The target is a universal stress protein from Halobacteria: MYRVVLAIDGVEDRTRRAVSAVADLPEANAEVAVTILNVFEEFDAIDDSGGRVKSSDLFENYETPSSVELAQDLLDQHDIEWTFKREHGDPAEIILNTASDVDADAIVMAPGSRSPVGKVLFGSVTQGVLLDADQPVIVA

The starting binder is a nanobody: EVQLVESGGGLVQAGGSLRLFCAASGFTVEDYVMAWLRQAPGKRREWVALISSGAFTAYADSVKDRFTISRDNAKNTVSLQMNSLKPEDTAIYFCARLSKSGDNLWGQGTQVTVSS

Predicted complex (target, then binder):
């Protein structure tokens, strides 16, 4: 079984591109198993008036984004088996650690936003994964 | 120079709408968690909405379903669409770049006043 970590953020266009890349793998419905990974980014902020915004407080009430449901629906349409994992932390670090933990054969992710002129812009998460991954990284 | 500049504040009648803008320079908004906070007279600054680097959004309960945070990465801006405004929404609204080390960047704020 070819194991894929599918890193999904909150953007549906990126989700569709990433799932399409998985579905295009040879014999995907029979030979591919997907771990859908959604990472809630870690932060801890204190303003100068004593207010605080902590990601850990928000993560407890964090609703799974609709993009994850979209990924699940699209994978189901292709008869591709999946499990879902959500984590809280540094996205690049969590993606890399998850790929190691599940003994993944590949990481699939979509690039960051596109500019108005259509150029693909790599965000810091994609760059961090590309620099340190031990597995092939498919950038959809 | 790293900075955030808010705009779009003003006076609006209850039930009305207003859109705030936050222009960032010196860094890329897509790489950070960006947030809107507000401070009403005599109150602590409270968070309102945030958008993560992965485009996840979260809202304070008091504004959920009325406010929408969005990001335009090409213009390097974050905005807050505020609908169905109430007098309780009257505050100075601040744009912020949040960090896990607590070294946040703040704008100067823009006043929103909702009249009854």
């Amino acid at each position: 079984m070819y194991r894929v970590v599918l890193a999904i953020d909150g953007v549906e266009d990126r989700t569709r591109r990433a799932v399409s890349a998985v579905a295009d793998l040879p014999e995907a419905n029979a030979e591919v198993a997907v771990t859908i990974l959604n990472v809630f980014e870690e932060f801890d902020a204190i303003d100068d008036s004593g207010g605080r915004v902590k990601s850990s407080d928000l993560f407890e009430n964090y609703e799974t984004p609709s993009s994850v449901e979209l990924a699940q629906d699209l994978l189901d349409q292709h008869d591709i088996e999946w499990t879902f994992k959500r984590e809280h932390g540094d996205p690049a670090e969590i993606i890399l650690n998850t790929a190691s933990d599940v003994d993944a054969d590949a990481i699939v992710m979509a690039p960051g936003s596109r500019s108005p002129v259509g150029k693909v812009l790599f965000g810091s998460v994609t760059q961090g994964v590309l620099l340190d991954a031990d597995q092939p990284v498919i950038v959809a | 120079e790293v900075q955030l500049v808010e705009s779009g504040g003003g006076l609006v009648q209850a039930g009305g709408s207003l859109r705030l803008f936050c222009a960032a320079s010196g860094f890329t908004v897509e790489d950070y968690v960006m947030a809107w906070l507000r401070q009403a007279p005599g109150k602590r600054r409270e968070w309102v909405a945030l958008i993560s680097s992965g485009a996840f959004t979260a809202y304070a309960d008091s504004v959920k379903d009325r406010f929408t945070i969005s990001r335009d990465n090409a213009k390097n801006t974050v905005s807050l669409q505020m609908n169905s405004l109430k007098p309780e929404d009257t505050a100075i609204y601040f744009c912020a770049r949040l960090s896990k080390s607590g070294d946040n960047l703040w704008g100067q704020g823009t006043q929103v006043t909702v009249s009854s």

All structures here are computed, and each effect on binding is a model's judgement of the interface, not a measurement.

The first variant makes the replacements p.Ser53Glu in CDR2 and p.Asn104Ser in CDR3 (numbered sequentially, not by an antibody scheme). It is predicted to bind worse than the starting design, which stays as the reference, the best design so far. Originally, binder Ser53 hydrogen-bonds to target Glu41 through both backbone and side chain, and binder Asn104 rests against target Ala45. The variant cannot be placed reliably on the target, so its contacts are unknown. Repulsion between the new glutamate and target Glu41 is a plausible cause, though the two replacements are not separated.

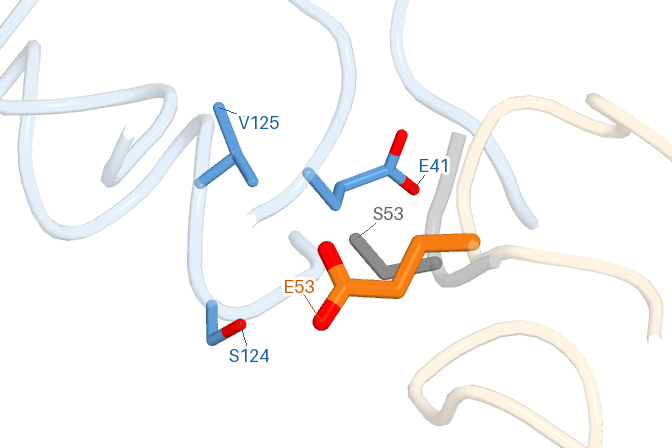
The p.Ser53Glu site, with the old side chain in gray, the new one in orange, and target Glu41, Ser124 and Val125 in blue. In every panel, a dashed line is a polar contact in that particular model; the text counts only contacts that most of the models share.

On its own, p.Phe56Gln in CDR2 gives a predicted gain. The phenylalanine lies against target Asp9, Gly10, Asn38, Tyr62 and Pro65, a fairly polar setting for an aromatic ring. Glutamine still touches Tyr62 and Pro65, and it hydrogen-bonds to Asn38 and Tyr62. Its amide probably satisfies polar groups that the ring merely covers. This variant becomes the reference.

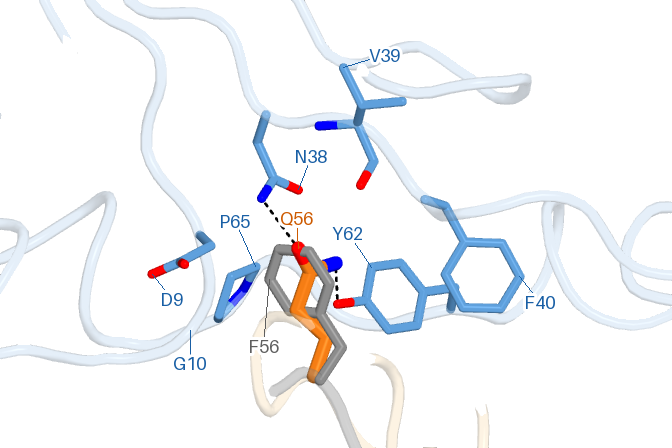
The p.Phe56Gln site among target Asp9, Gly10, Asn38, Tyr62 and Pro65.

Pairing p.Asp31Glu in CDR1 with p.Ala58Thr in CDR2 is expected to enhance affinity. Binder Asp31 forms a salt bridge with target Arg114, whereas the longer glutamate lies against target Gly123 and hydrogen-bonds to the backbone and side chain of target Ser124. Binder position 58 only grazes the target, at Leu58 before and Tyr62 after. The extra reach at position 31 is the more visible change, but neither replacement is tested alone. Both are carried forward.

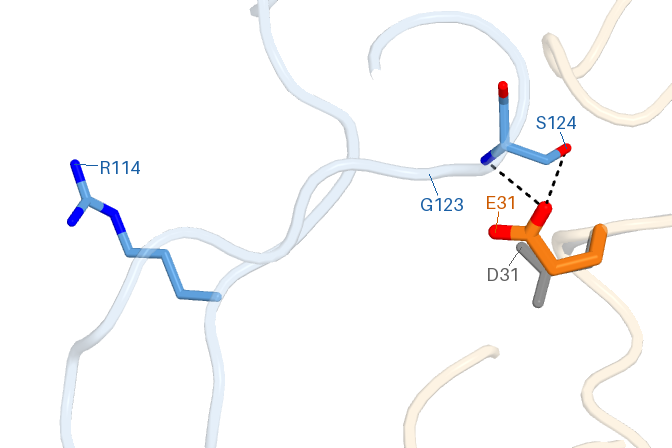
The p.Asp31Glu site beside target Arg114, Gly123 and Ser124.

Next, p.Gly54Arg in CDR2 comes with p.Ser99Thr in CDR3, for a predicted loss. Binder Arg54 keeps the glycine's backbone hydrogen bond to target Gly10, contacts target Val125 and forms a salt bridge with target Asp9. It also brings a positive charge close to target Arg14. Binder Thr99 retains the serine's backbone bond to target Asp44. Charge repulsion or a poorly tolerated threonine may outweigh the added contacts, and the reference is unchanged.

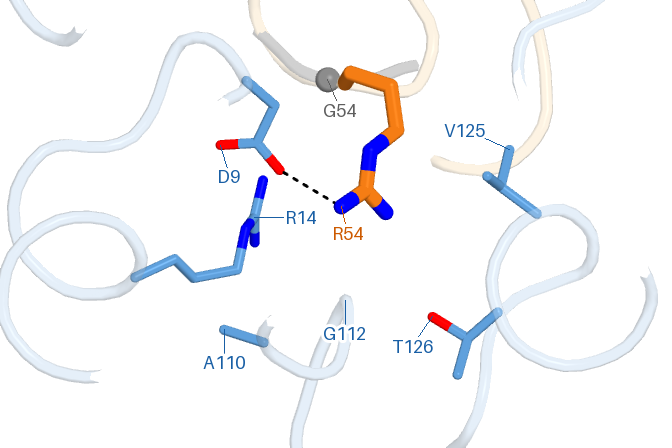
The p.Gly54Arg site with target Asp9, Arg14 and Val125.

With p.Leu50Tyr in CDR2 and p.Leu98Tyr in CDR3, the nanobody is predicted to bind far worse. Both leucines sit against target Phe43, and binder Leu98 also touches target Ala45. In the variant, binder Tyr50 meets target Leu58 instead, binder Tyr98 contacts target Phe43 and Phe59, and the whole nanobody shifts. The space around Phe43 may be too tight for these larger, stiffer side chains together. The leucines stay.

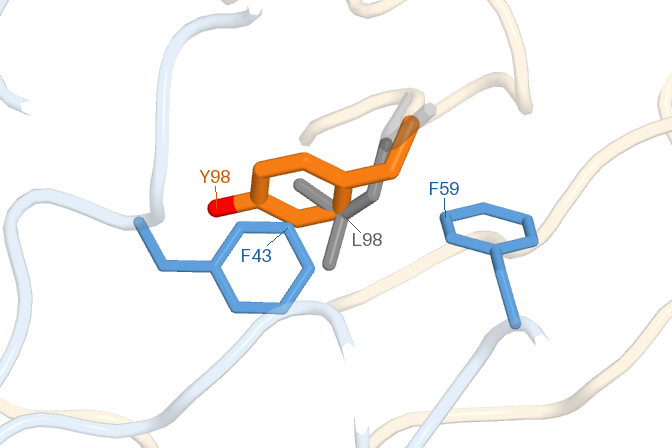
The p.Leu98Tyr site near target Phe43 and Phe59, with the old binder superimposed on the new pose.

Combining p.Gly54Arg, p.Ala55Asp and p.Asn104Ser is predicted to be helpful. Binder Arg54 again pairs with target Asp9 and approaches target Arg14, and here it also hydrogen-bonds to the backbone of target Ala110. Next door, binder Ala55 only brushes target Gly10 and Val11, while aspartate settles against Val11 and forms a salt bridge with Arg14. Binder Ser104 keeps little of the asparagine's contact with target Ala45. Since Arg54 has now appeared in both a predicted loss and a predicted gain, its company matters, and the aspartate may offset the crowding of positive charge. All three replacements enter the reference.

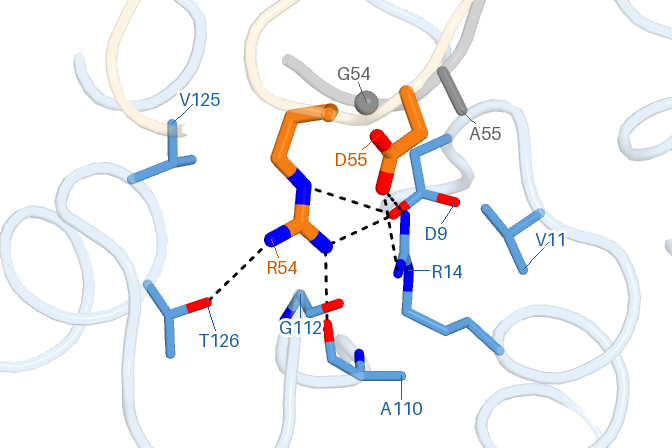
The p.Gly54Arg and p.Ala55Asp sites facing target Asp9, Val11, Arg14 and Val125.

The CDR2 pair p.Gln56Asn and p.Thr58Pro is expected to reduce affinity. Binder Asn56 preserves the glutamine's hydrogen bonds to target Asn38, Tyr62 and the Val39 backbone, but leans on Tyr62 instead of target Asp9. Proline fits more closely than threonine against target Phe40 and Tyr62. Nearby, however, binder Arg54 loses its salt bridge to target Asp9, and binder Asp55 now sits near that same acid. The cost may therefore lie in how the loop presents its charges. Neither replacement is kept.

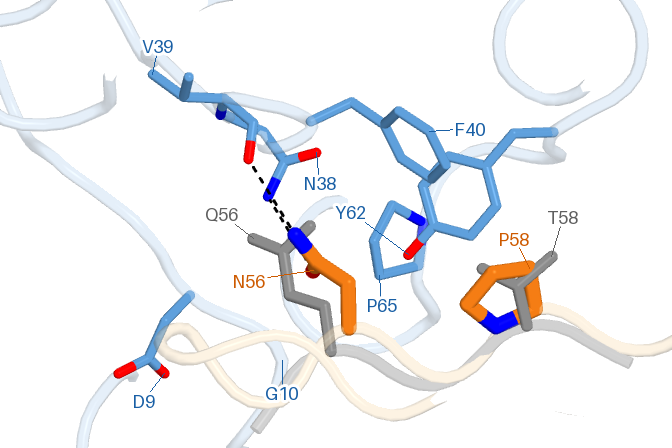
The p.Gln56Asn and p.Thr58Pro sites with target Asp9, Asn38, Val39, Phe40 and Tyr62.

Introducing p.Leu50Asn with p.Ser101Asp in CDR3 is predicted to be harmful. Binder Asn50 still touches target Phe43, but a polar amide is probably a poorer partner for the ring than leucine. Binder position 101 skims target Asp44 in both designs, so aspartate adds negative charge beside an acidic stretch. Binder Lys100 also loses its salt bridge to target Glu42. Either replacement could be responsible, and both are dropped.

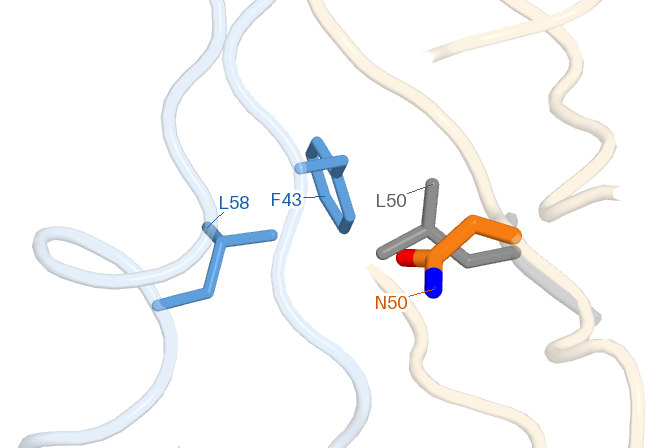
The p.Leu50Asn site next to target Phe43 and Leu58.

The single replacement p.Asp55Asn brings a predicted loss. Asparagine has nearly the shape of aspartate and stays against target Val11, but it is neutral, and the salt bridge to target Arg14 disappears. This clean comparison suggests that the charge itself is useful, so the reference keeps Asp55.

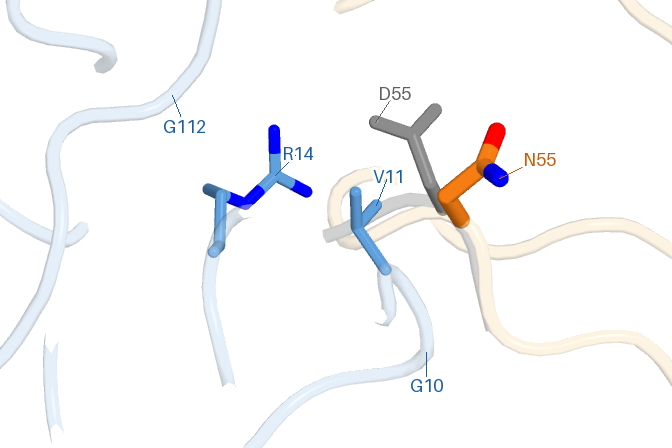
The p.Asp55Asn site beside target Gly10, Val11 and Arg14.

A variant carrying p.Arg54Leu and p.Ser104Arg is predicted to bind better. Binder Leu54 gives up the salt bridge to target Asp9, but it removes the positive charge near target Arg14 and nestles against target Val39, Pro91 and Val125, with a backbone bond to target Gly10. Binder Arg104 exchanges the serine's faint touch on target Ala45 for a salt bridge with target Asp47, despite lying near target Arg52. Binder framework residues Leu37, Arg44 and Arg45 also gain contacts with target Ile46, Gly50 and Ser49, respectively. Hydrophobic fit and the new charge pair may both contribute, and this variant becomes the reference.

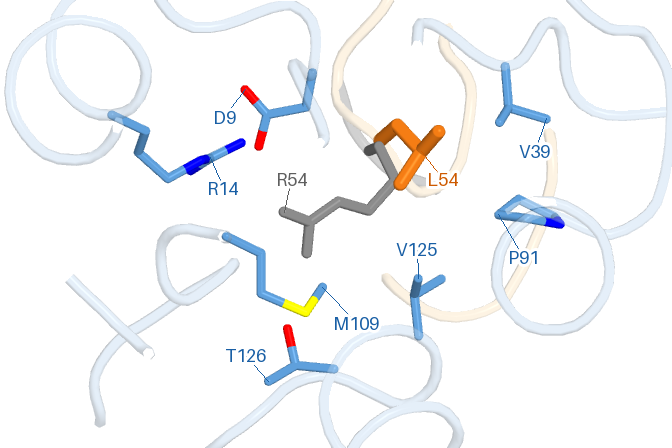
The p.Arg54Leu site among target Asp9, Arg14, Val39, Pro91 and Val125.

Together, p.Leu50Trp, p.Ser52Thr and p.Ser99Asn produce a large predicted loss. Binder Trp50 extends beyond target Phe43 to target Val53 and Leu58, and binder Thr52 presses on target Glu41, which serine hardly reaches. Yet binder Asn99 lacks the backbone bond to target Asp44, and the framework contacts just gained are gone. Added bulk in CDR2 may disturb the fit elsewhere, although the change at position 99 could matter as much. The reference stands.

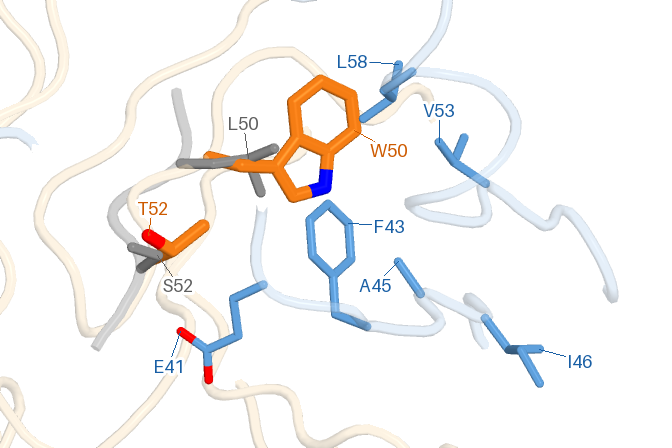
The p.Leu50Trp and p.Ser52Thr sites with target Glu41, Phe43, Val53 and Leu58.

When p.Ser53Glu is joined by p.Gly102Gln in CDR3, affinity is expected to fall sharply. In the reference, binder Ser53 hydrogen-bonds to target Glu41, while binder Gly102 is only marginally in contact with target Asp44. The model finds no dependable arrangement for the variant, and it is set aside. Both variants containing Glu53 behave this way, which strengthens the suspicion that an acid is unwelcome opposite target Glu41.

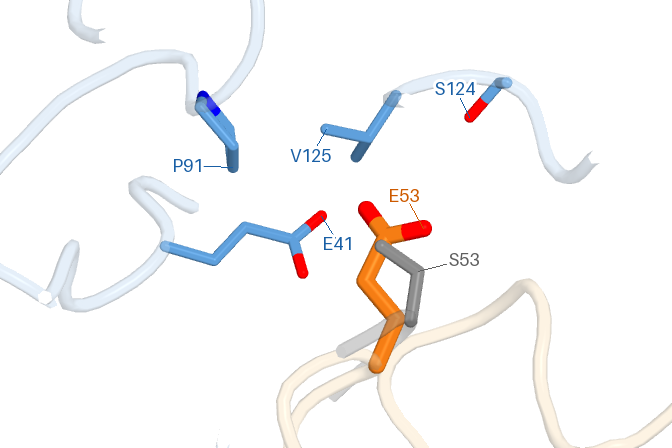
The p.Ser53Glu site near target Glu41, Pro91, Ser124 and Val125.

The CDR2 replacements p.Ser52Tyr, p.Asp55Leu and p.Gln56Thr are predicted to be very harmful as a group. The modelled complex is too uncertain to read, so only chemistry offers clues. Leucine cannot form the salt bridge to target Arg14, threonine may be too short to reach target Asn38 and Tyr62, and tyrosine adds bulk near target Glu41. None is retained.

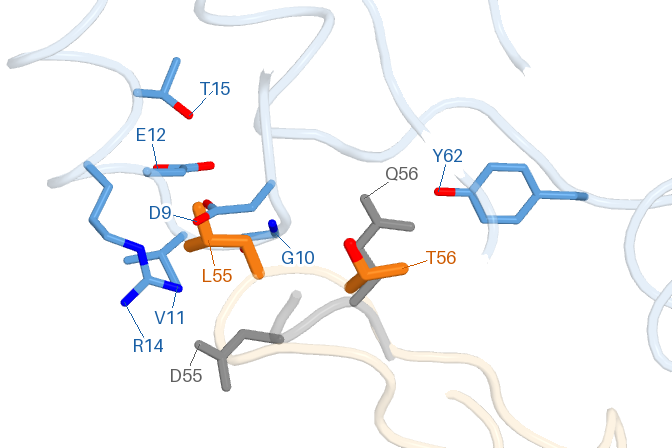
The p.Gln56Thr and p.Asp55Leu sites near target Val11, Arg14 and Tyr62, with the variant superimposed on the reference pose.

Tested alone, p.Ser99Phe is expected to reduce affinity. The backbone bond to target Asp44 survives, but the ring finds no partner. Elsewhere, binder Arg44 and Glu46 lose contacts with target Gly50 and Ser49, while binder Arg104 gains a hydrogen bond to the backbone of target Ala45. The local contacts do not clearly explain the result. Serine stays.

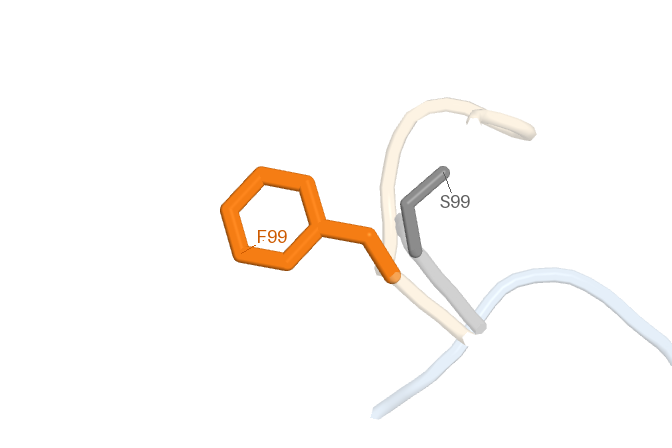
The p.Ser99Phe site, with no target residue close enough to be drawn.

For p.Asp55Asn with p.Gln56Lys, the prediction is much weaker binding, and no trustworthy placement emerges. Removing the charge that pairs with target Arg14 is already a predicted loss by itself. Lysine probably adds to it, since it cannot both donate and accept hydrogen bonds as glutamine can beside target Asn38, Val39 and Tyr62. Both replacements are discarded.

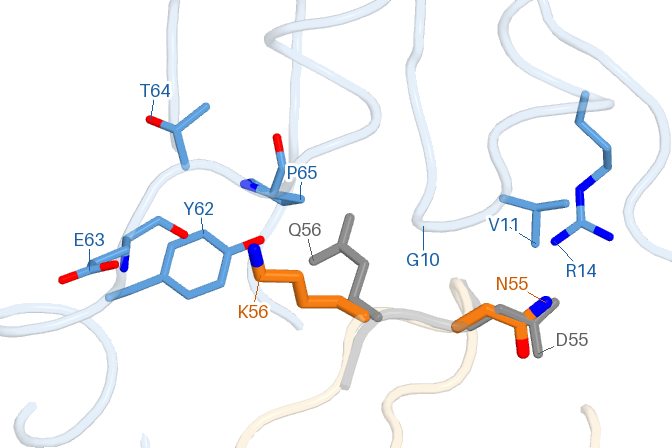
The p.Gln56Lys and p.Asp55Asn sites near target Val11, Arg14, Tyr62 and Pro65, with the variant superimposed on the reference pose.

Making p.Ser53Gly alongside p.Asp55Thr gives a large predicted loss. Binder Gly53 keeps the backbone bond to target Glu41 but has no hydroxyl to offer it. Binder Thr55 touches target Gly10 and Val11 and holds target Arg14 by a hydrogen bond instead of a salt bridge. Binder Glu31 regains hydrogen bonds to target Ser124, but binder Leu37, Arg44 and Arg45 each lose a contact. Weakening both polar anchors at once may explain the size of the effect, and the reference is unchanged.

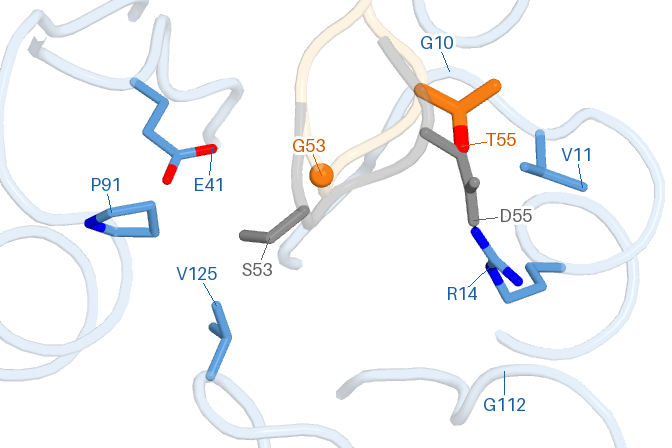
The p.Asp55Thr and p.Ser53Gly sites with target Gly10, Val11, Arg14 and Glu41.

The best design overall carries p.Asp31Glu, p.Gly54Leu, p.Ala55Asp, p.Phe56Gln, p.Ala58Thr and p.Asn104Arg relative to the start. It is predicted to bind far better than the starting nanobody, and its interface is modelled with confidence.

Its sequence is: EVQLVESGGGLVQAGGSLRLFCAASGFTVEEYVMAWLRQAPGKRREWVALISSLDQTTYADSVKDRFTISRDNAKNTVSLQMNSLKPEDTAIYFCARLSKSGDRLWGQGTQVTVSS

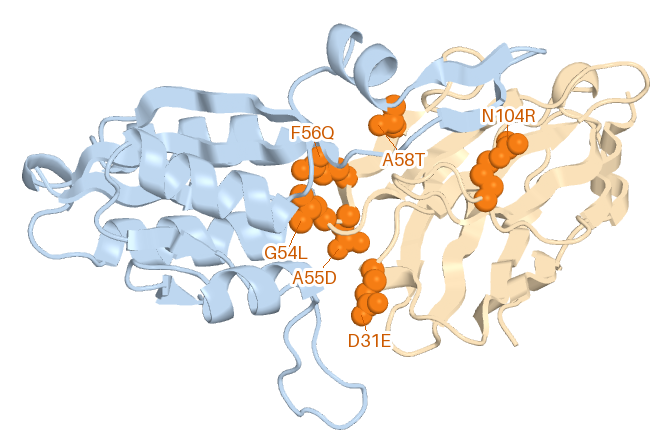
The whole final complex, with the target in pale blue, the binder in pale orange, and side chains that differ from the start as orange spheres.

Against this target, the predictions favor a CDR2 that matches the surface residue by residue. They favor a small hydroxyl at binder position 53 for target Glu41, an aliphatic side chain at 54 for target Val39, Pro91 and Val125, an acid at 55 for target Arg14, and glutamine at 56 for target Asn38, Tyr62 and the Val39 backbone. The evidence is cleanest at 55 and 56, where single replacements isolate the effect.

Beyond that stretch, the favored design keeps binder Val33, Leu50 and Leu98 as modest hydrophobic partners for target Phe43, and binder Ser99 bonded through its backbone to target Asp44. It meets target Glu42 with binder Lys100, target Asp47 with binder Arg45 and Arg104, and target Ser124 with binder Glu31. The framework also takes part, with binder residues 37 and 44 to 47 lying along target Ile46 to Gly50.

The predictions argue directly against neutralizing binder Asp55 or placing phenylalanine at 99. With less certainty, because the replacements come in groups, they also disfavor glutamate or glycine at 53, large aromatics at 50 or 98, asparagine at 50, and shorter or positively charged substitutes for glutamine at 56.